The target was the SH2 domain of human SH2 domain-containing adapter protein E.

Target sequence: WYHGAISRAEAESRLQPCKEAGYLVRNSESGNSRYSIALKTSQGCVHIIVAQTKDNKYTLNQTSAVFDSIPEVVHYYSNEKLPFKGAEHMTLLYPV

Starting binder sequence: MSEEELLDDLLEYVGSYMLAARGISKEELRNRYMDEFEAALRNEGSVEDAADKAIDIIEEELDS

Here is the predicted structure of the unmutated complex.
């Protein structure tokens, strides 16, 4: 499911044939190479930027659990619903 | 979507990131970086791409 430094458009292309809740992780093409989760929804693809705290932990928003690694973020949200509009009822189900 | 709606979405996206990453509130970001948000939104093809650019600008300033 980790695709490395691919563009947002490439990530959407890879998700196009997938079922709803298909996902991948990429690095953004910005200078900081932040991790992003691309997710297929019924309304199109959404992109969730993974925040890295000053303690080098990862979270999806300021009120959610924090994790030591990207694999742990993905594992947690494969079982828990995402806290974002457009994906509120979804989990990361189908690794691409 | 109107420019105002897109800007609100951008601010919400960046605000959630910056609060989690740096402890900076959405209101502080609005007060300090609105011009950068507007420019990023105009130059990018999506709110998500604009958010990436805006976050880069803000973090570079904070880290300088």
């Amino acid at each position: 499911w980790y695709h490395g430094a691919i563009s947002r458009a490439e990530a959407e292309s890879r998700l196009q044939p997938c079922k709803e809740a298909g996902y991948l992780v990429r690095n953004s093409e910005s200078g900081n190479s932040r991790y992003s989760i691309a997710l297929k929804t019924s309304q199109g693809c959404v992109h969730i930027i993974v925040a890295q705290t000053k303690d080098n932990k990862y979270t999806l928003n300021q009120t959610s659990a924090v994790f030591d690694s990207i694999p742990e973020v993905v594992h947690y949200y494969s079982n828990e619903k995402l806290p974002f509009k457009g994906a509120e009822h979804m989990t990361l189900l189908y690794p691409v | 979507m109107s420019e105002e709606e897109l800007l609100d979405d951008l601010l919400e996206y960046v605000g959630s990131y910056m609060l989690a990453a740096r402890g900076i509130s959405k209101e502080e970001l609005r007060n300090r970086y609105m011009d950068e948000f507007e420019a990023a939104l105009r130059n990018e093809g999506s709110v998500e791409d604009a958010a990436d650019k805006a976050i880069d600008i803000i973090e570079e300033e904070l880290d300088s």

All structures and binding outcomes described here were predicted by computation, not measured.

The mutant bearing L19A, E48W and D52E was predicted to engage the target more tightly than the starting design did. In the binder's third helix, Trp48 gave up the glutamate's salt bridge to target Arg8, but still lay against Arg8 and His47 and now reached Val46. Binder Asp52 had paired with target Arg34, whereas the longer Glu52 paired with Arg26 and touched Ser28. In the first helix, Ala19 kept the leucine's contact with target Gln62, while Tyr13 lost target His47 and Ile49. The broad indole ring and the longer acid may both have helped, but neither was tested alone. This mutant became the current lead.

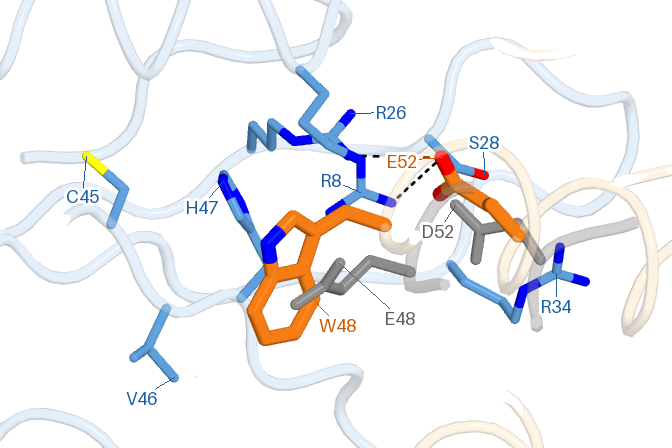
D52E and E48W, with old side chains in gray, new ones in orange, and target residues including Arg8, Arg26, Val46 and His47 in blue. In every panel, a dashed line is a polar contact in that particular model; the text counts only contacts that most of the models share.

Together, A19T, D49L and D56L made predicted binding far weaker, and no reliable complex emerged. Binder Asp49 and Asp56 had formed salt bridges with target Arg8 and Arg34, respectively. Leucine cannot balance an arginine's charge, a plausible cause, although Thr19 may have contributed.

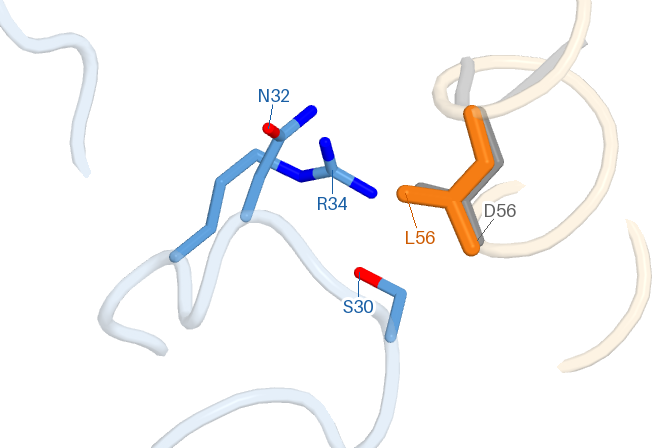
D56L, overlaid on the earlier design's pose, with target Ser30, Asn32 and Arg34.

The computed effect of S16N and A20T on binding was positive. Binder Ser16 had lacked a stable partner, but Asn16 rested against target Asn61. Where Ala20 had touched only Asn61, Thr20 settled against target Ala51, Thr53 and Thr59 and hydrogen-bonded to the Gln62 backbone. Binder Tyr13 and Trp48 also reached target Phe84, and binder Asp9 paired with target Lys85. Slightly larger side chains seemed to seat the first helix better, and both were carried forward.

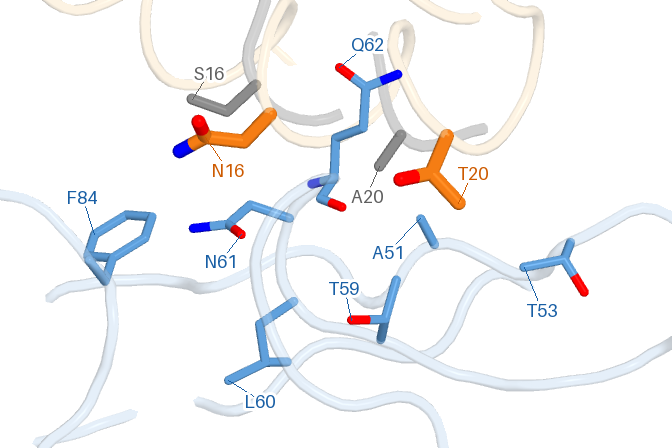
A20T and S16N, with target residues including Ala51, Thr53, Thr59, Asn61 and Gln62.

Swapping in Y17M, T20Y and E52Y was predicted to leave a much weaker binder than the current lead, with no dependable placement on the target. The substitutions removed a ring that had lain against target Arg34, Ile49 and Ala51, put a bulky ring where Thr20 had fitted, and took away an acid by then paired with Arg34. Any of these could have been responsible.

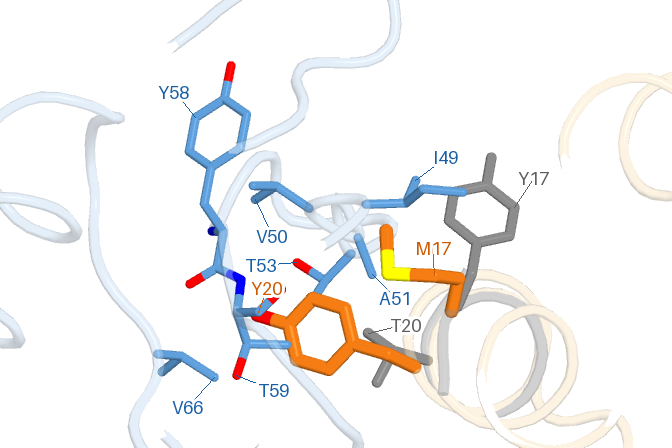
T20Y and Y17M, overlaid on the earlier design's pose, with target residues including Ile49, Ala51, Thr53 and Thr59.

Judged against the current lead, the N16M mutant's modelled hold on the target was far looser, and its bound position was uncertain. This substitution isolated binder Asn16, whose short, polar amide presumably suited target Asn61 better than a long, nonpolar methionine did.

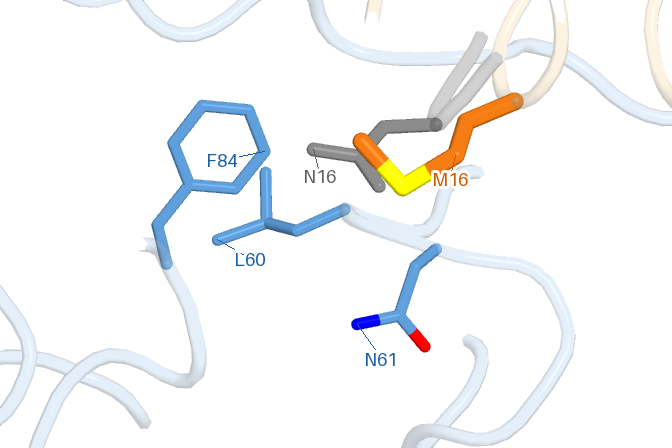
N16M, with target Leu60, Asn61 and Phe84.

With E12S and T20V, affinity was estimated to be far lower than that of the current lead, and no convincing complex formed. Binder Glu12 had only grazed target Lys85, while valine lacked the hydroxyl that Thr20 could offer the target's Gln62 backbone. Losing either might have mattered, but the pair did not separate them.

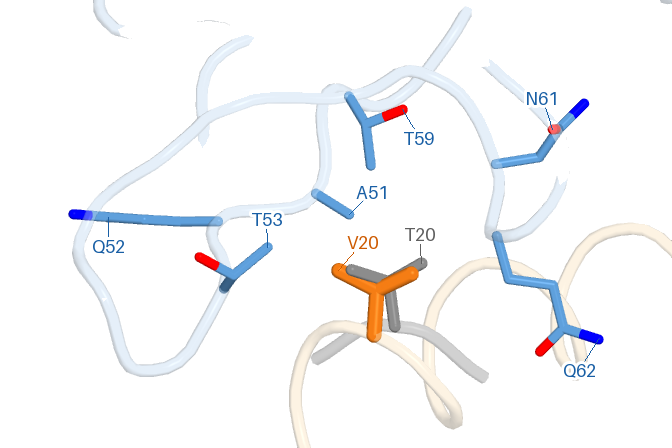
T20V, with target residues including Ala51, Thr53, Thr59 and Gln62.

The binder bearing L6R was predicted to engage the target much less tightly than the current lead, and could not be placed reliably. Binder Leu6 had no lasting target contact, so the interface offered no explanation. A charge there may have disturbed the packing of the binder's own helices.

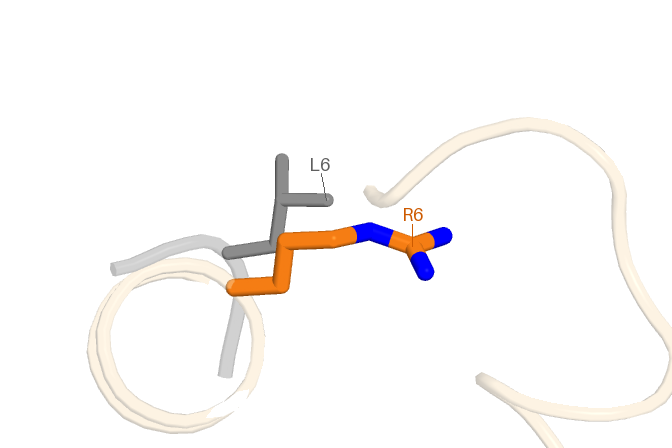
L6R, with no target residue near enough to draw.

R22Y made predicted binding weaker. Neither side chain at binder position 22 consistently met the target, yet binder Tyr13 and Trp48 lost target Phe84, and Thr20 lost target Thr59, while Glu52 regained target Arg26. The binder apparently shifted, for reasons the contacts did not reveal.

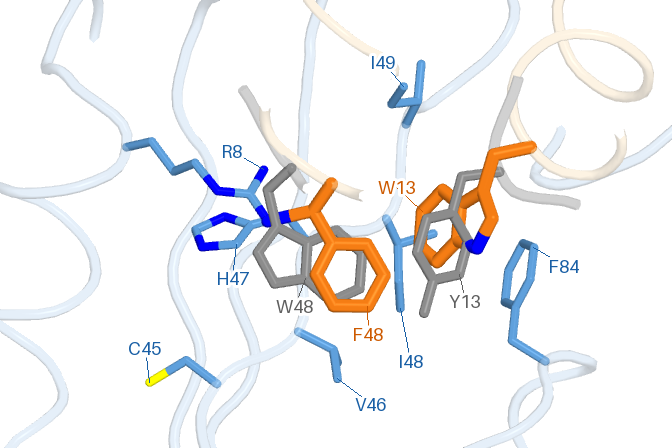
R22Y, with no target residue within drawing range.

The modelled effect of N43E and W48Y on binding was negative. Binder position 43 had no regular target partner before or after. Tyr48 kept target Arg8, Val46 and His47, but lacked tryptophan's contact with Phe84 and its hydrogen bond to the Cys45 backbone. The smaller ring probably covered this patch less well.

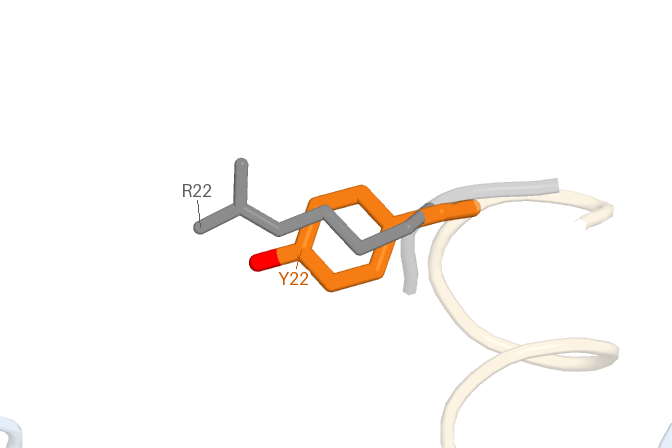
W48Y, with target residues including Arg8, Cys45, Val46, His47 and Phe84.



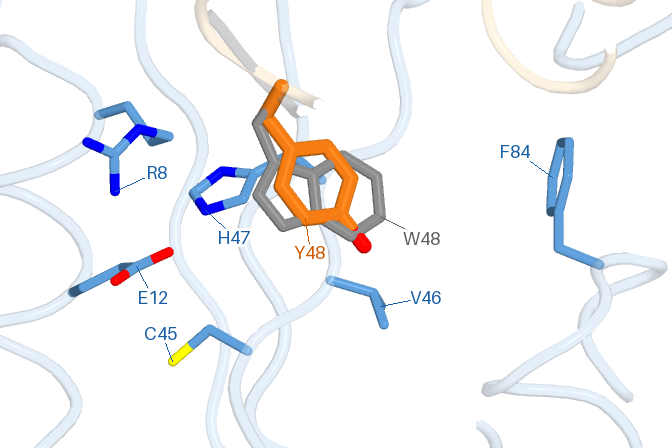

Swapping in E3R, T20V and R22Y was predicted to yield a stronger binder, which became the current lead. Binder Val20 lost threonine's hydrogen bond but nestled among target Ala51, Thr53, Thr59, Asn61 and Gln62, suggesting that a compact, branched shape could serve without the hydroxyl. Binder Arg3 and Tyr22 made no persistent target contact. R22Y had hurt alone and T20V had fared badly alongside E12S, so the gain could be assigned only to this combination.



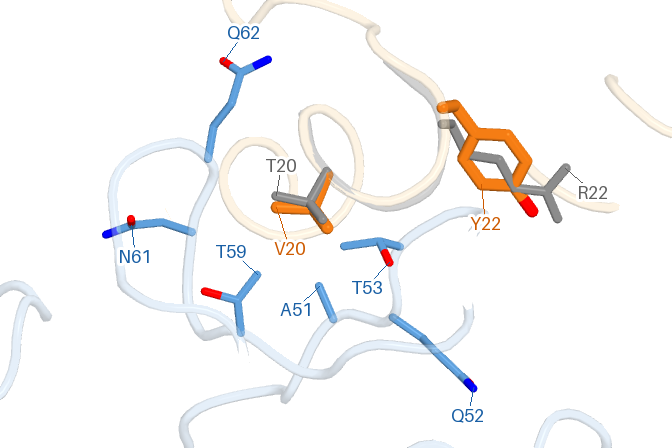
T20V and R22Y, with target residues including Ala51, Thr53, Thr59, Asn61 and Gln62.

Judged against the current lead, the N43E mutant's predicted hold was about as firm, and the substitution was not kept. Neither side chain at this site in the binder's second helix engaged the target steadily. That pointed to W48Y as the likelier cause of the earlier pair's loss, although the background had since changed.

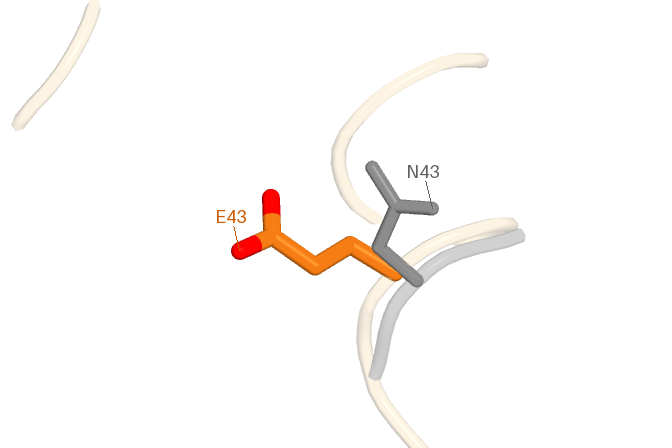
N43E, with no target residue close enough to show.

The D63N mutant's affinity was estimated to be higher than that of the current lead, and the substitution was kept. Binder position 63 had no stable target contact in either form, though binder Glu52 gained a hydrogen bond to target Ser36. How removing a charge near the helix's end might bring that about was unclear.

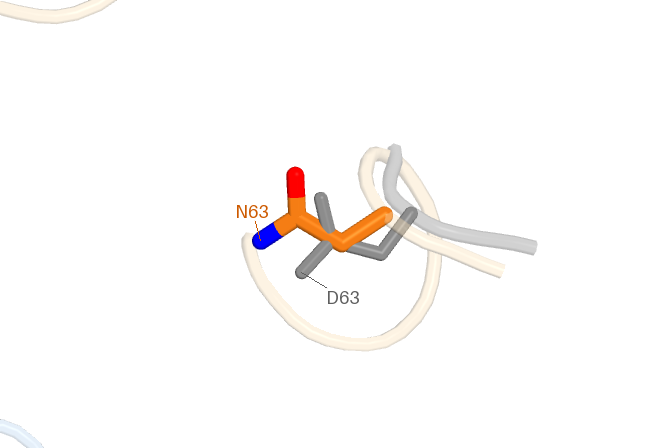
D63N, with no target residue near enough to draw.

The binder bearing V20L and I55F was predicted to engage the target far less tightly than the current lead, with no trustworthy bound arrangement. Binder Val20 had sat against target Ala51 and its neighbours, and Ile55 against target Arg34. Both replacements were bulkier and lacked branching next to the backbone, so either could have fitted poorly.

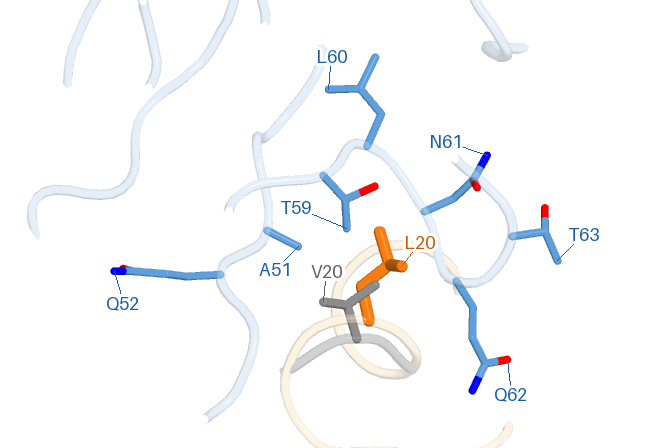
V20L, overlaid on the earlier design's pose, with target residues including Ala51, Thr59, Asn61 and Gln62.

F37I and S64Q made computed binding stronger, and both entered the current lead. Neither binder position 37, in the second helix, nor the terminal position 64 held on to the target before or after. The contacts left the gain unexplained, though an effect on the binder's own fold was possible.

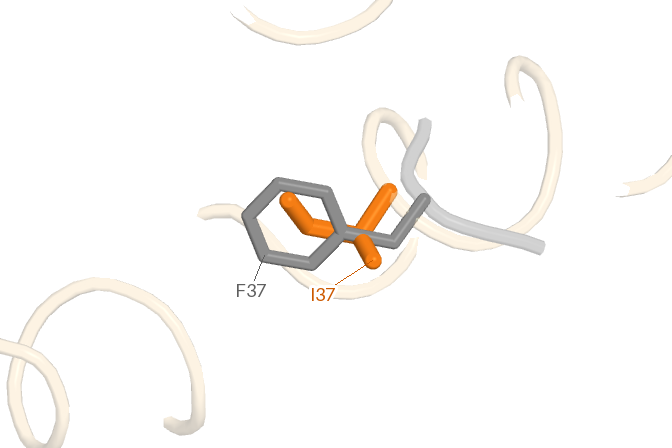
F37I, with no target residue within drawing range.

The predicted effect of D49A and D56G on binding was strongly negative. Binder Ala49 still touched target Arg8 and Gly56 just brushed target Arg34, but both salt bridges were gone. Binder Ser46 and Trp48 also lost Arg8, and a new pairing of Glu52 with that arginine did not make up the difference. As with the leucines tried at these positions, lost charge pairing was a likely cause, and glycine may also have loosened the helix.

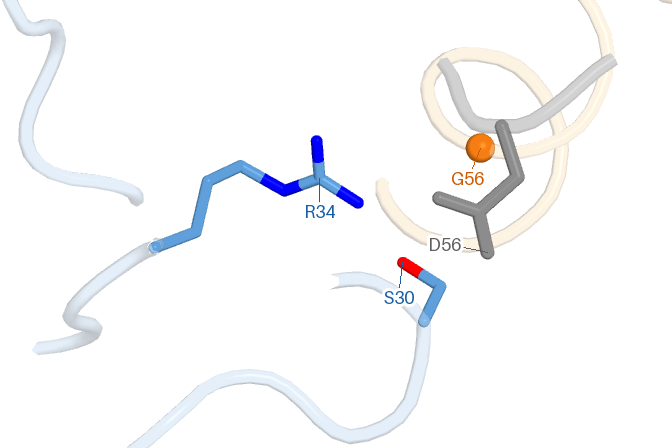
D56G, with target Ser30 and Arg34.

Swapping in W48L, D49E and E52W was expected to leave a far weaker binder, and no credible complex was found. Binder Leu48 lacked the aromatic face that had spanned target Arg8, Val46, His47 and Phe84. Trp52 replaced a glutamate that had bonded to target Arg34 and Ser36 and rested on Ile49. D49E preserved the charge and looked milder, but its share was unknown.

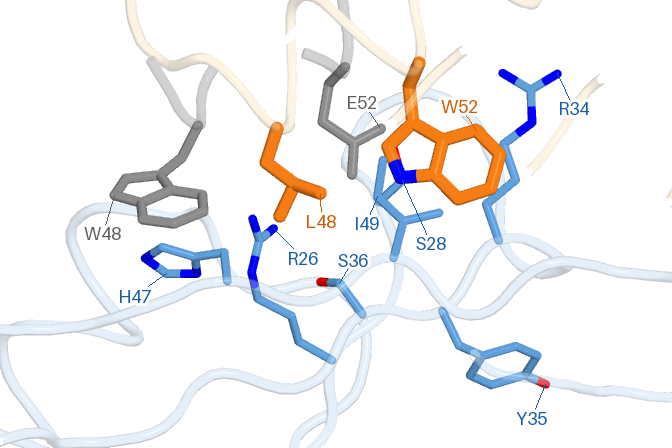
E52W and W48L, with target residues including Arg34, Ser36, His47 and Ile49.

Judged against the current lead, the mutant carrying N16S, V20A and E52D had a far looser modelled hold, with no well-defined position on the target. Each substitution restored a smaller starting residue. Together they probably cost the binder its reach toward target Asn61, the patch around Ala51, or Ser36.

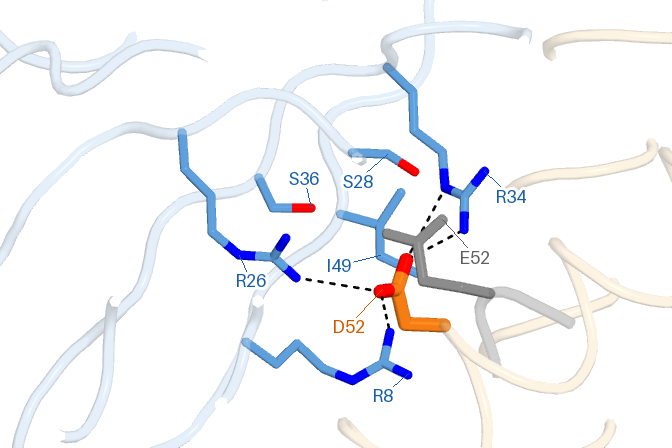
E52D, with target residues including Arg26, Arg34, Ser36 and Ile49.

The best design overall was the lead reached with F37I and S64Q, predicted to bind far better than the start. It carried E3R, S16N, L19A, A20V, R22Y, F37I, E48W, D52E, D63N and S64Q, and its interface was modelled with confidence.

Final binder sequence: MSREELLDDLLEYVGNYMAVAYGISKEELRNRYMDEIEAALRNEGSVWDAAEKAIDIIEEELNQ

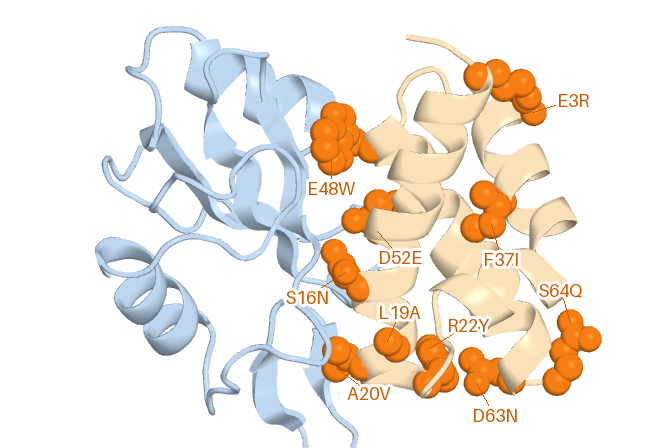
The whole final complex, with the target in pale blue, the binder in pale orange, and side chains that differ from the start as orange spheres.

The predictions favored a binder whose third helix presented acids to the target's arginines: Asp49 to Arg8, and Glu52, Asp56 and Glu59 to Arg34, with Ile55 alongside. They also favored tryptophan at binder position 48, broad enough to span target Arg8, Val46, His47 and Phe84. On the first helix, they favored the small amide of Asn16 beside target Asn61 and a compact, branched valine or threonine at position 20. Binder Tyr13 and Tyr17 supplied aromatic contacts, and Asp9 paired with target Lys85. The predictions disfavored methionine at binder position 16 and arginine in place of Leu6. On the less direct evidence of combined substitutions, they also argued against removing the third helix's interface acids, shrinking Trp48, or putting bulky side chains at positions 20 and 52.